# Substitutions in a nanobody designed against a DUF1857 domain-containing protein

The target was a DUF1857 domain-containing protein from Betaproteobacteria.

Target sequence: MQFEHLIRISPADSSQAPALTRQQLWQGLVLRAELPMRFDENITSARIVAREGSVWQREIAFGTLIVHERIELEVEQEVRYHAQATELHPGGSRIMRIEEPEPGVLFVRFIYDMSALTANASEAELARLLPYVKSAYQQADMDTAERIIELIVTGQLTAQ

Starting nanobody, numbered sequentially along the chain: QVQLQESGGGLVQAGGSLRLSCAASGRTSNIYSMGWFRQAPGKEREFVATVRRKTGNPVYADFVKGRFTLSRDNAKNMVYLQMNSLKPEDTAVYYCGALSSDRSTKGNEITIYWGQGTQVTVSS

Predicted starting complex, target first:
């Protein structure tokens, strides 16, 4: 199961207020990777267990479920997450990408590959499930983007 | 589209109080959060206080230190900033800001709306 969402970030009137920048949006995505519990209340804990240049190893908890992830950071472009499969967790990948087709016109694209999670489902089951899964992730992506913008405008991107 | 109207600014002596009001109109159902920002002459606009529409307590900038209280009236789409123990360094134009999100046939969008601002002047 593979899908994506695109979210535009826009000011209502650029003449009245400071423009949001690619750099600020990048800082928000990095904060999401480092401290995900500030964005998703289902995450009970997270820590970066290793940093190797632009590649991080992250341990993240959803209650008793532990997920280990390899995170690749491309500065001011995208963050790629690769969740490792275990006997209890099938893994998967996602990308949060900044797109700026024209100066000051900013988007975030969320790209998901959940093929491992749905490997045992029939084609009919996948067709029935896809709208529900896609809609749930659309809401989660909007919540993430809203939270990043909130942190930018309140000056809290670097808060501990 | 959302429009924001501030009121309640004015001139006050140091140690005094003011209450700012902001009314949102238009497509207010999409508002995620509302709050206050300020801009002193020669400085960048800085955050003062914000509150989410649906949940949570207000969040304040560190310089507030309990002197200001943000409250909301969701039924009227209003937020209020009660400013006490005012200092000359609080002198600024205070702006209401709203973060709004929309899911439409044109796609998903997040928009930041600003009011025109209200002047607060604190004299010594």
């Amino acid at each position: 199961m593979q899908f994506e969402h695109l979210i535009r970030i826009s000011p209502a009137d650029s003449s009245q207020a400071p423009a949001l920048t690619r750099q600020q949006l990048w800082q928000g995505l990095v904060l999401r990777a480092e401290l995900p519990m500030r964005f998703d209340e289902n995450i009970t804990s997270a820590r970066i267990v290793a940093r190797e240049g632009s590649v991080w190893q992250r341990e993240i908890a959803f209650g008793t479920l532990i997920v280990h992830e390899r995170i690749e950071l491309e500065v001011e472009q995208e963050v790629r997450y690769h969740a490792q499969a275990t006997e209890l967790h099938p893994g998967g990948s996602r990308i949060m990408r900044i797109e700026e087709p024209e100066p000051g016109v900013l988007f975030v694209r969320f790209i998901y590959d959940m093929s491992a999670l749905t490997a045992n489902a029939s084609e009919a089951e996948l067709a029935r499930l896809l709208p529900y899964v896609k809609s749930a992730y659309q809401q989660a992506d909007m919540d993430t983007a809203e939270r990043i913008i909130e942190l930018i405008v309140t000056g809290q991107l670097t808060a501990q | 589209q959302v429009q924001l109207q501030e009121s309640g600014g004015g001139l006050v002596q140091a140690g005094g109080s003011l209450r700012l009001s902001c009314a949102a109109s238009g497509r207010t159902s999409n508002i995620y959060s509302m709050g206050w920002f300020r801009q002193a002459p020669g400085k960048e606009r800085e955050f003062v206080a914000t509150v989410r529409r649906k949940t949570g307590n207000p969040v304040y900038a560190d310089f507030v230190k309990g002197r200001f209280t943000l409250s909301r009236d969701n039924a009227k789409n209003m937020v209020y900033l009660q400013m006490n123990s005012l200092k000359p360094e609080d002198t600024a134009v205070y702006y209401c800001g709203a973060l709004s999100s929309d899911r439409s046939t044109k796609g998903n969008e997040i928009t930041i709306y600003w009011g025109q601002g209200t002047q607060v002047t604190v004299s010594s």

All structures and binding effects described here were computed, and none was measured.

## Trial 1: T111S

T111S, in CDR3, left predicted binding essentially unchanged. Thr111 had rested against target Ala12, whereas serine, a methyl group smaller, only grazed target Ser10. The Ala12 contact therefore appeared dispensable. The starting design remained the incumbent, the best design so far and the basis for the next trial.

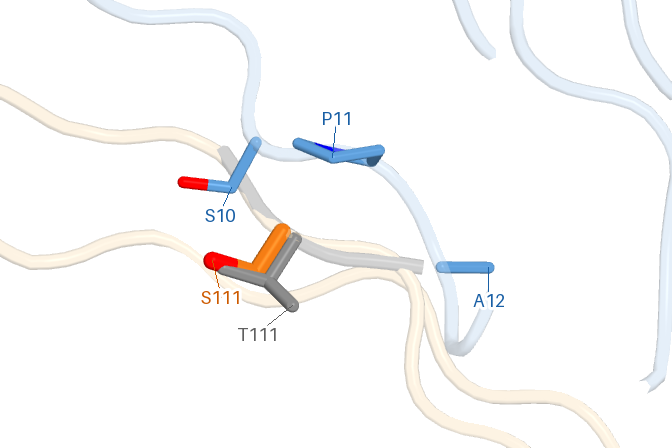
T111S near target Ser10, Pro11 and Ala12, with the old side chain in gray, the new one in orange and target residues in blue. In every panel, a dashed line is a polar contact in that particular model; the text follows the consensus of the predictions, so the two can differ.

## Trial 2: E109L

The CDR3 substitution E109L gave a poorer predicted binder. Glu109 had formed a salt bridge with target Arg8 and a hydrogen bond with target Ser10, both on a strand. A leucine side chain can form neither, which may explain the decline, although the variant could not be placed reliably on the target. Glu109 was retained.

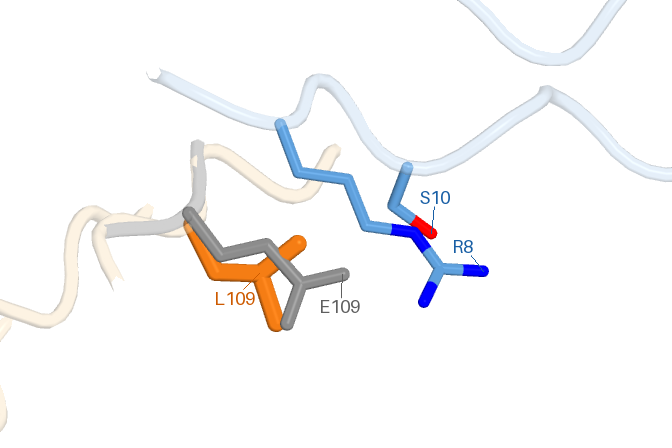
E109L with target Arg8 and Ser10.

## Trial 3: S101I and Y113W

Together, S101I and Y113W in CDR3 produced a much poorer predicted binder. Ser101 had hydrogen-bonded to Glu146 on a target helix, and Tyr113 had lain against target Ala12. Isoleucine lacks the hydroxyl for that bond and tryptophan demands more room, but without a dependable model of the complex, neither could be singled out. Both were discarded.

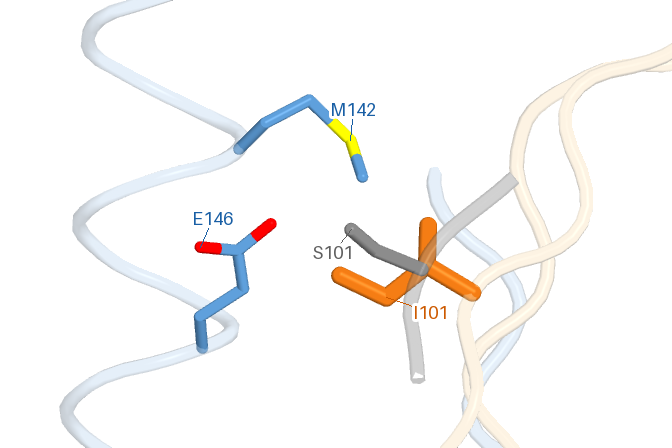
S101I with target Met142 and Glu146.

## Trial 4: L99I

With L99I in CDR3, the nanobody became a much better predicted binder. Isoleucine touched the same target helix residues as leucine: Glu146, Ile149 and Glu150. The differences lay elsewhere, as binder Tyr32 gained a hydrogen bond to Glu150 and binder Arg52 settled against target Arg147, while some CDR3 contacts lapsed. Branching closer to the backbone may have seated the neighboring loops more favorably. This variant became the incumbent.

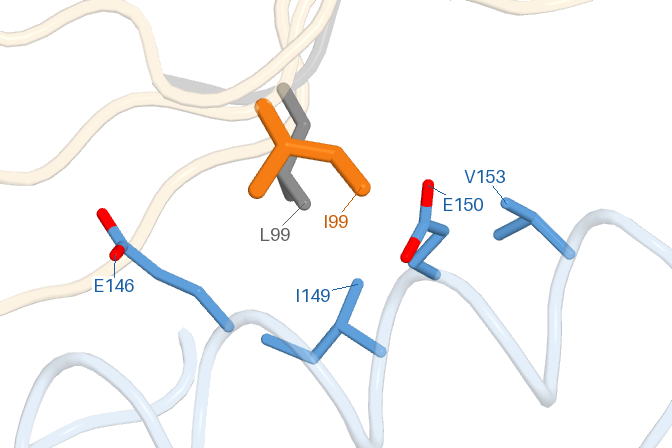
L99I with target Glu146, Ile149, Glu150 and Val153.

## Trial 5: I110P

I110P, also in CDR3, made for a much poorer predicted binder. Ile110 had nestled among target Ile7, Met142, Ala145, Glu146 and Ile149 while its backbone hydrogen-bonded to the backbones of target Arg8 and Ser10. Proline kept most of the side-chain contacts but lost the backbone bonds, and binder Tyr32 and Arg52 lost their polar links to target Glu150. Having no amide hydrogen, proline probably disrupted the pairing with the target strand. It was rejected.

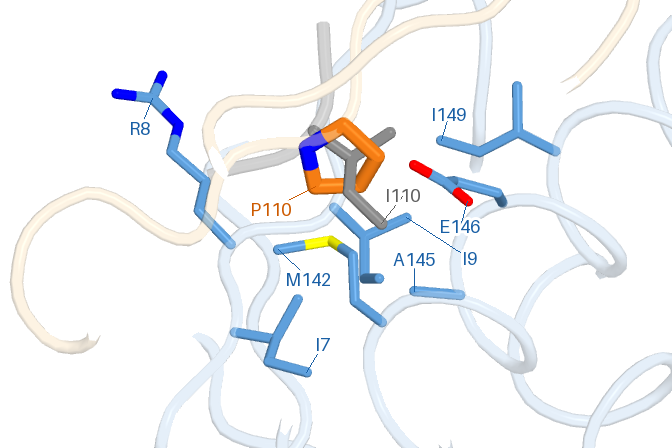
I110P with target Ile7, Arg8, Ile9, Met142, Ala145, Glu146 and Ile149.

## Trial 6: S101N

A poorer predicted binder resulted from S101N. Like serine, asparagine hydrogen-bonded to target Glu146, and it also reached target Met142. These contacts did not explain the decline, though the larger amide may have fitted less comfortably against the helix. Ser101 stayed.

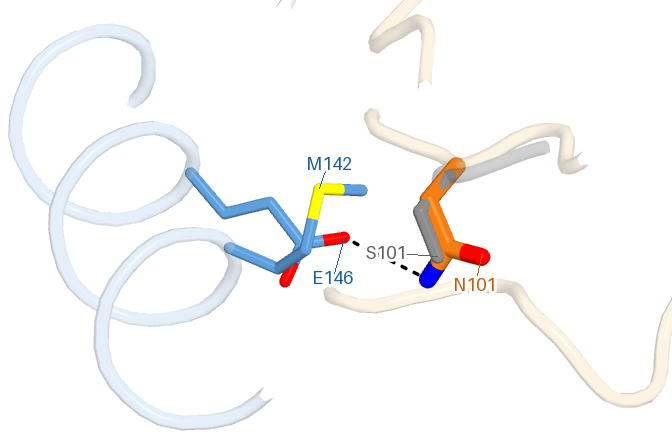
S101N with target Met142 and Glu146.

## Trial 7: E109W

The E109W variant was a much poorer predicted binder. Tryptophan still leaned on target Arg8, but the salt bridge disappeared, as did all contact with target Ser10. Taken with E109L, this suggested that hydrophobic bulk could not replace a carboxylate facing these polar residues. The incumbent was kept.

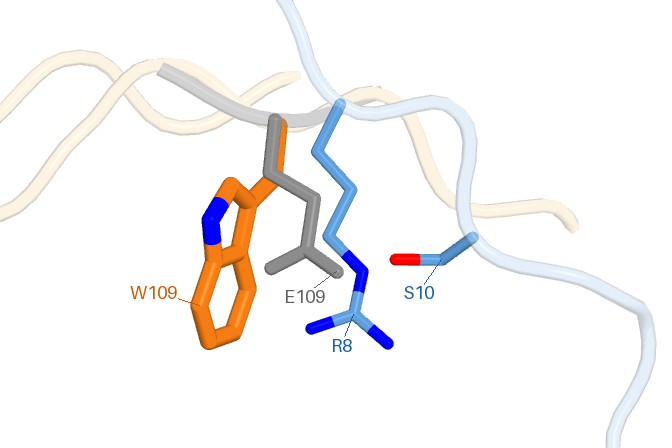
E109W with target Arg8 and Ser10.

## Trial 8: I99V

Shortening residue 99 through I99V yielded a much poorer predicted binder. Valine retained target Ile149 but no longer reached target Glu146 or Glu150. Binder Tyr32 also lost its hydrogen bond to Glu150, and binder Ile110 parted from target Met142. Since valine branches where isoleucine does, branching alone seemed insufficient to account for the benefit of Ile99, which was retained.

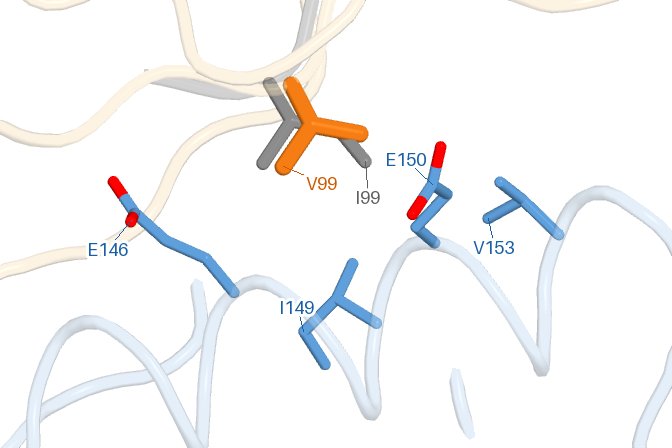
I99V with target Glu146, Ile149, Glu150 and Val153.

## Trial 9: S100P

S100P, in CDR3, led to a much poorer predicted binder. Ser100 had only brushed target Glu146, so there was little direct contact to lose, and the variant's position on the target was uncertain. Proline may have distorted the backbone between binder Ile99 and Ser101, both of which engaged the helix. It was not adopted.

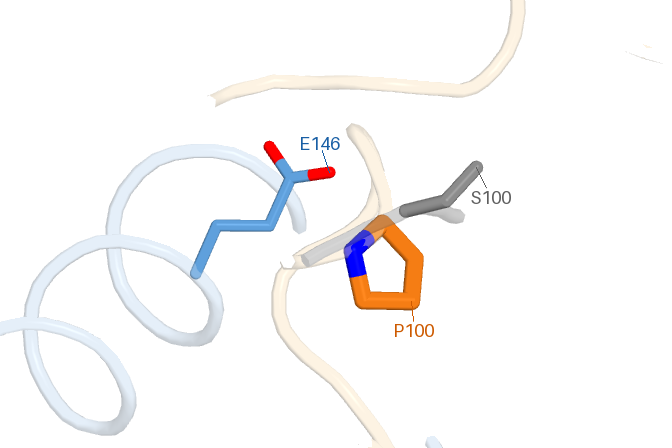
S100P near target Glu146, with the variant superimposed on the earlier design's pose.

## Trial 10: R52K and Y113S

Combining R52K in CDR2 with Y113S in CDR3 gave neither a better nor a poorer predicted binder. Arg52 had formed a salt bridge with target Glu150 while lying against the like-charged target Arg147. Lysine lost the bridge and stayed near that positive charge. Tyr113 had no consistent target contact in the incumbent, and serine merely skimmed target Ala12. The salt bridge thus seemed nonessential, unless the two substitutions offset each other. Neither was carried forward.

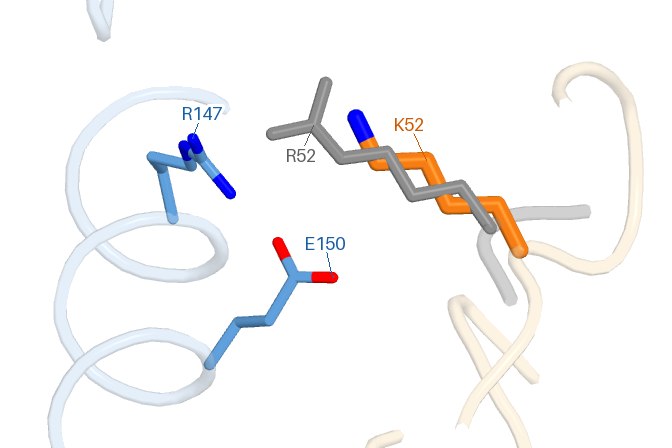
R52K with target Arg147 and Glu150.

## Trial 11: I99N

After I99N, the design was about as good a predicted binder as the incumbent. Asparagine made only glancing contact with target Ile149 and Val153, and binder Tyr32 let go of target Glu150. Meanwhile, binder Arg103 gained salt bridges to target Asp143 and Glu146, which may have compensated. Hydrophobic contact at position 99 was apparently not the only workable arrangement, but Ile99 remained.

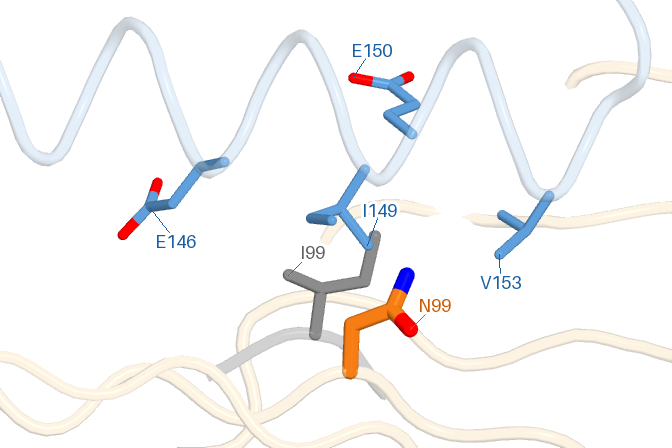
I99N with target Glu146, Ile149, Glu150 and Val153.

## Trial 12: R52Y and I110N

The pair R52Y and I110N was a much poorer predicted binder. The nanobody shifted on the target, and Tyr52 lay along target Glu146, Arg147 and Glu150, hydrogen-bonding to the Asp143 backbone but forming no salt bridge. Asn110 kept only target Ile149 among its former side-chain partners, and its backbone bonded to target Ala12 instead of Arg8 and Ser10. A polar amide may have suited this largely hydrophobic site badly, although the two effects could not be separated. Both substitutions were dropped.

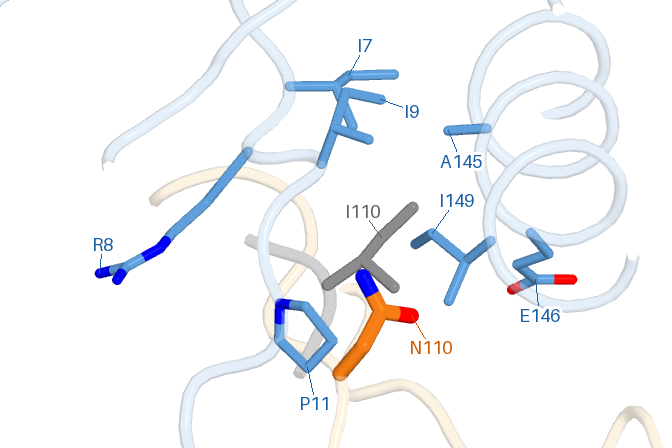
I110N with target Ile7, Arg8, Ile9, Pro11, Ala145, Glu146 and Ile149.

## Trial 13: Y32L and T50N

Introducing Y32L in CDR1 and T50N in CDR2 produced a poorer predicted binder. Tyr32 had spanned target Glu146, Arg147 and Glu150, with a hydrogen bond to the last, whereas leucine reached only Glu146. Asn50 touched target Thr154 just as threonine had. The contacts pointed toward the loss of the tyrosine, but neither substitution was tried alone. The incumbent stood.

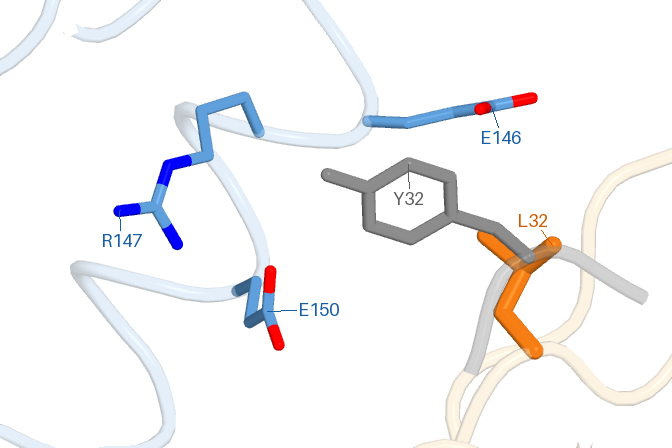
Y32L with target Glu146, Arg147 and Glu150.

## Trial 14: I110V

I110V gave a better predicted binder. Valine gave up target Ile7 but preserved the contacts with target Met142, Ala145, Glu146 and Ile149, along with the backbone bonds to Arg8 and Ser10. Nearby, binder Thr111 met target Ala12, and binder Ile112 gained a backbone bond to Ser10. The smaller side chain, still hydrophobic and well suited to an extended backbone, may have let CDR3 lie closer along the target strand. The new incumbent carried L99I and I110V.

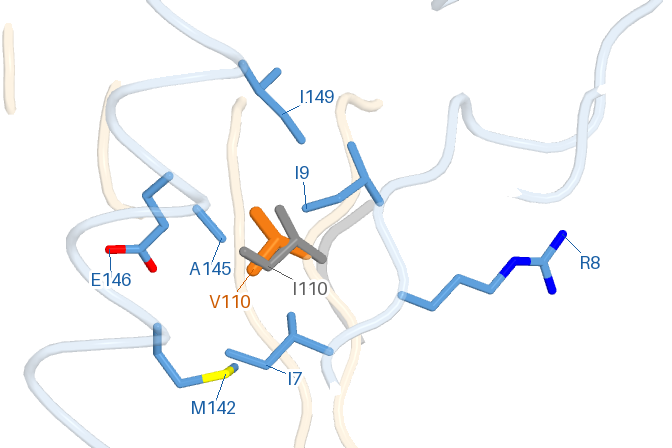
I110V with target Ile7, Arg8, Ile9, Met142, Ala145, Glu146 and Ile149.

## Trial 15: I99Y

Placing an aromatic ring at position 99 with I99Y resulted in a much poorer predicted binder. Tyrosine touched target Val153 in place of Glu146, Ile149 and Glu150. Binder Tyr32 drew away from Glu150, and binder Val110 from target Met142 and Glu146. The ring was probably too large for the space, disturbing its neighbors' hold on the helix. Ile99 was kept.

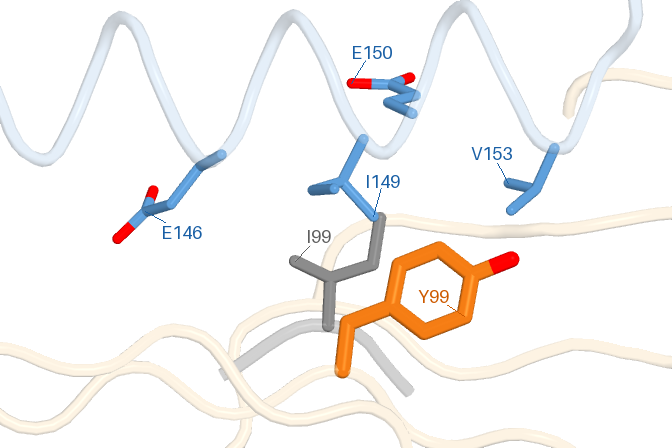
I99Y with target Glu146, Ile149, Glu150 and Val153.

## Trial 16: R53W and T111S

R53W in CDR2, paired with T111S, made no appreciable difference to predicted binding. Neither arginine nor tryptophan at position 53 engaged the target consistently. Thr111 had hydrogen-bonded to target Ser10 and touched Ala12, while serine made only faint contacts, and binder Ile112 lost its backbone bonds. New hydrogen bonds from binder Ser33 to target Glu150 and from the Ser101 backbone to target Glu146 may have balanced these losses. The incumbent was unchanged.

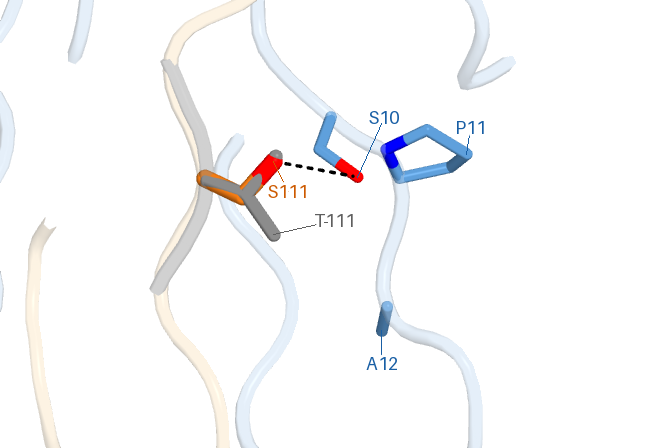
T111S with target Ser10, Pro11 and Ala12.

## Trial 17: S33F and V110I

The variant combining S33F in CDR1 with the reversion V110I was a poorer predicted binder. Ser33 had scarcely reached target Glu150, while phenylalanine covered target Glu150, Val153 and Thr154. Ile110 regained target Ile7, lost Met142 and kept its backbone bonds. Because isoleucine had already fared worse than valine here, the reversion could account for the decline, leaving the effect of Phe33 unresolved. Neither was retained.

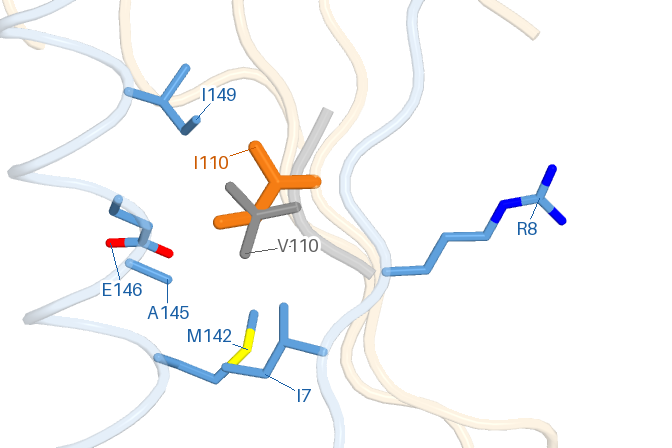
V110I with target Ile7, Arg8, Met142, Ala145, Glu146 and Ile149.

## Trial 18: T105E and I112V

Two CDR3 substitutions, T105E and I112V, together made a better predicted binder. Residue 105 had no lasting target contact before or after. Ile112 had bonded to the backbones of target Ser10 and Ala12 and touched Pro11 and Ile149, whereas valine only lightly met this region. Elsewhere, binder Asn108 gained a hydrogen bond to target His5, Thr111 closed on target Ser10, and Trp114 reached target Ala12. The loop may have settled differently, but the contacts did not clearly explain the gain or assign it to either substitution. Both were kept.

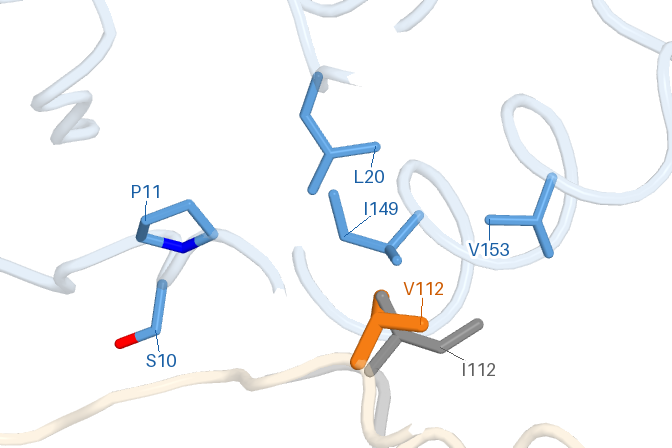
I112V with target Ser10, Pro11, Leu20, Ile149 and Val153.

## The final design

The best design carried L99I, T105E, I110V and I112V. It was a much better predicted binder than the starting nanobody, and its interface was modelled with confidence.

Final sequence: QVQLQESGGGLVQAGGSLRLSCAASGRTSNIYSMGWFRQAPGKEREFVATVRRKTGNPVYADFVKGRFTLSRDNAKNMVYLQMNSLKPEDTAVYYCGAISSDRSEKGNEVTVYWGQGTQVTVSS

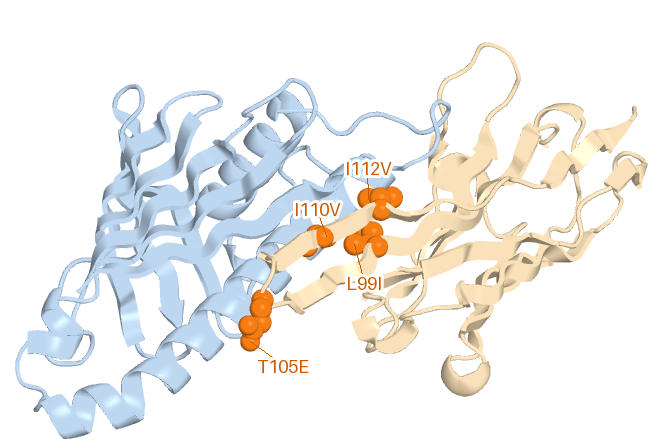
The final complex, with the target in pale blue, the nanobody in pale orange and side chains that differ from the start as orange spheres.

## What the predictions favored against this target

The modelled interface centered on the target strand around Arg8 and Ser10 and the helical face from Gln139 to Thr154. Along the strand, the predictions favored a small, branched hydrophobic residue at binder position 110, best of all valine, whose backbone could pair with the target's. Glutamate was preferred at 109, where it kept its hydrogen bond to Ser10 in the final design, though not its salt bridge to Arg8.

Against the helix, the favored residues were isoleucine at binder position 99, serine at 101 for a hydrogen bond to target Glu146 and, less certainly, tyrosine at 32 for one to target Glu150. Position 99 followed no simple rule of size or polarity, since asparagine matched isoleucine while leucine, valine and tyrosine fell far short. Binder Arg52 and Arg103 added polar links to target Glu150 and Gln139. Framework residues Phe37, Arg45, Phe47 and Trp114, which were never varied, met target Val153, Thr154 and the loop from Ala12 to Pro18.

The predictions tolerated serine at 111 and favored Glu105 and Val112 as a pair. They argued against proline at 100 or 110, hydrophobic replacements for Glu109, an aromatic ring at 99 and larger side chains at 101. Overall, they favored modest changes in side-chain shape that preserved the backbone pairing at position 110 and the polar contacts with the helix's glutamates.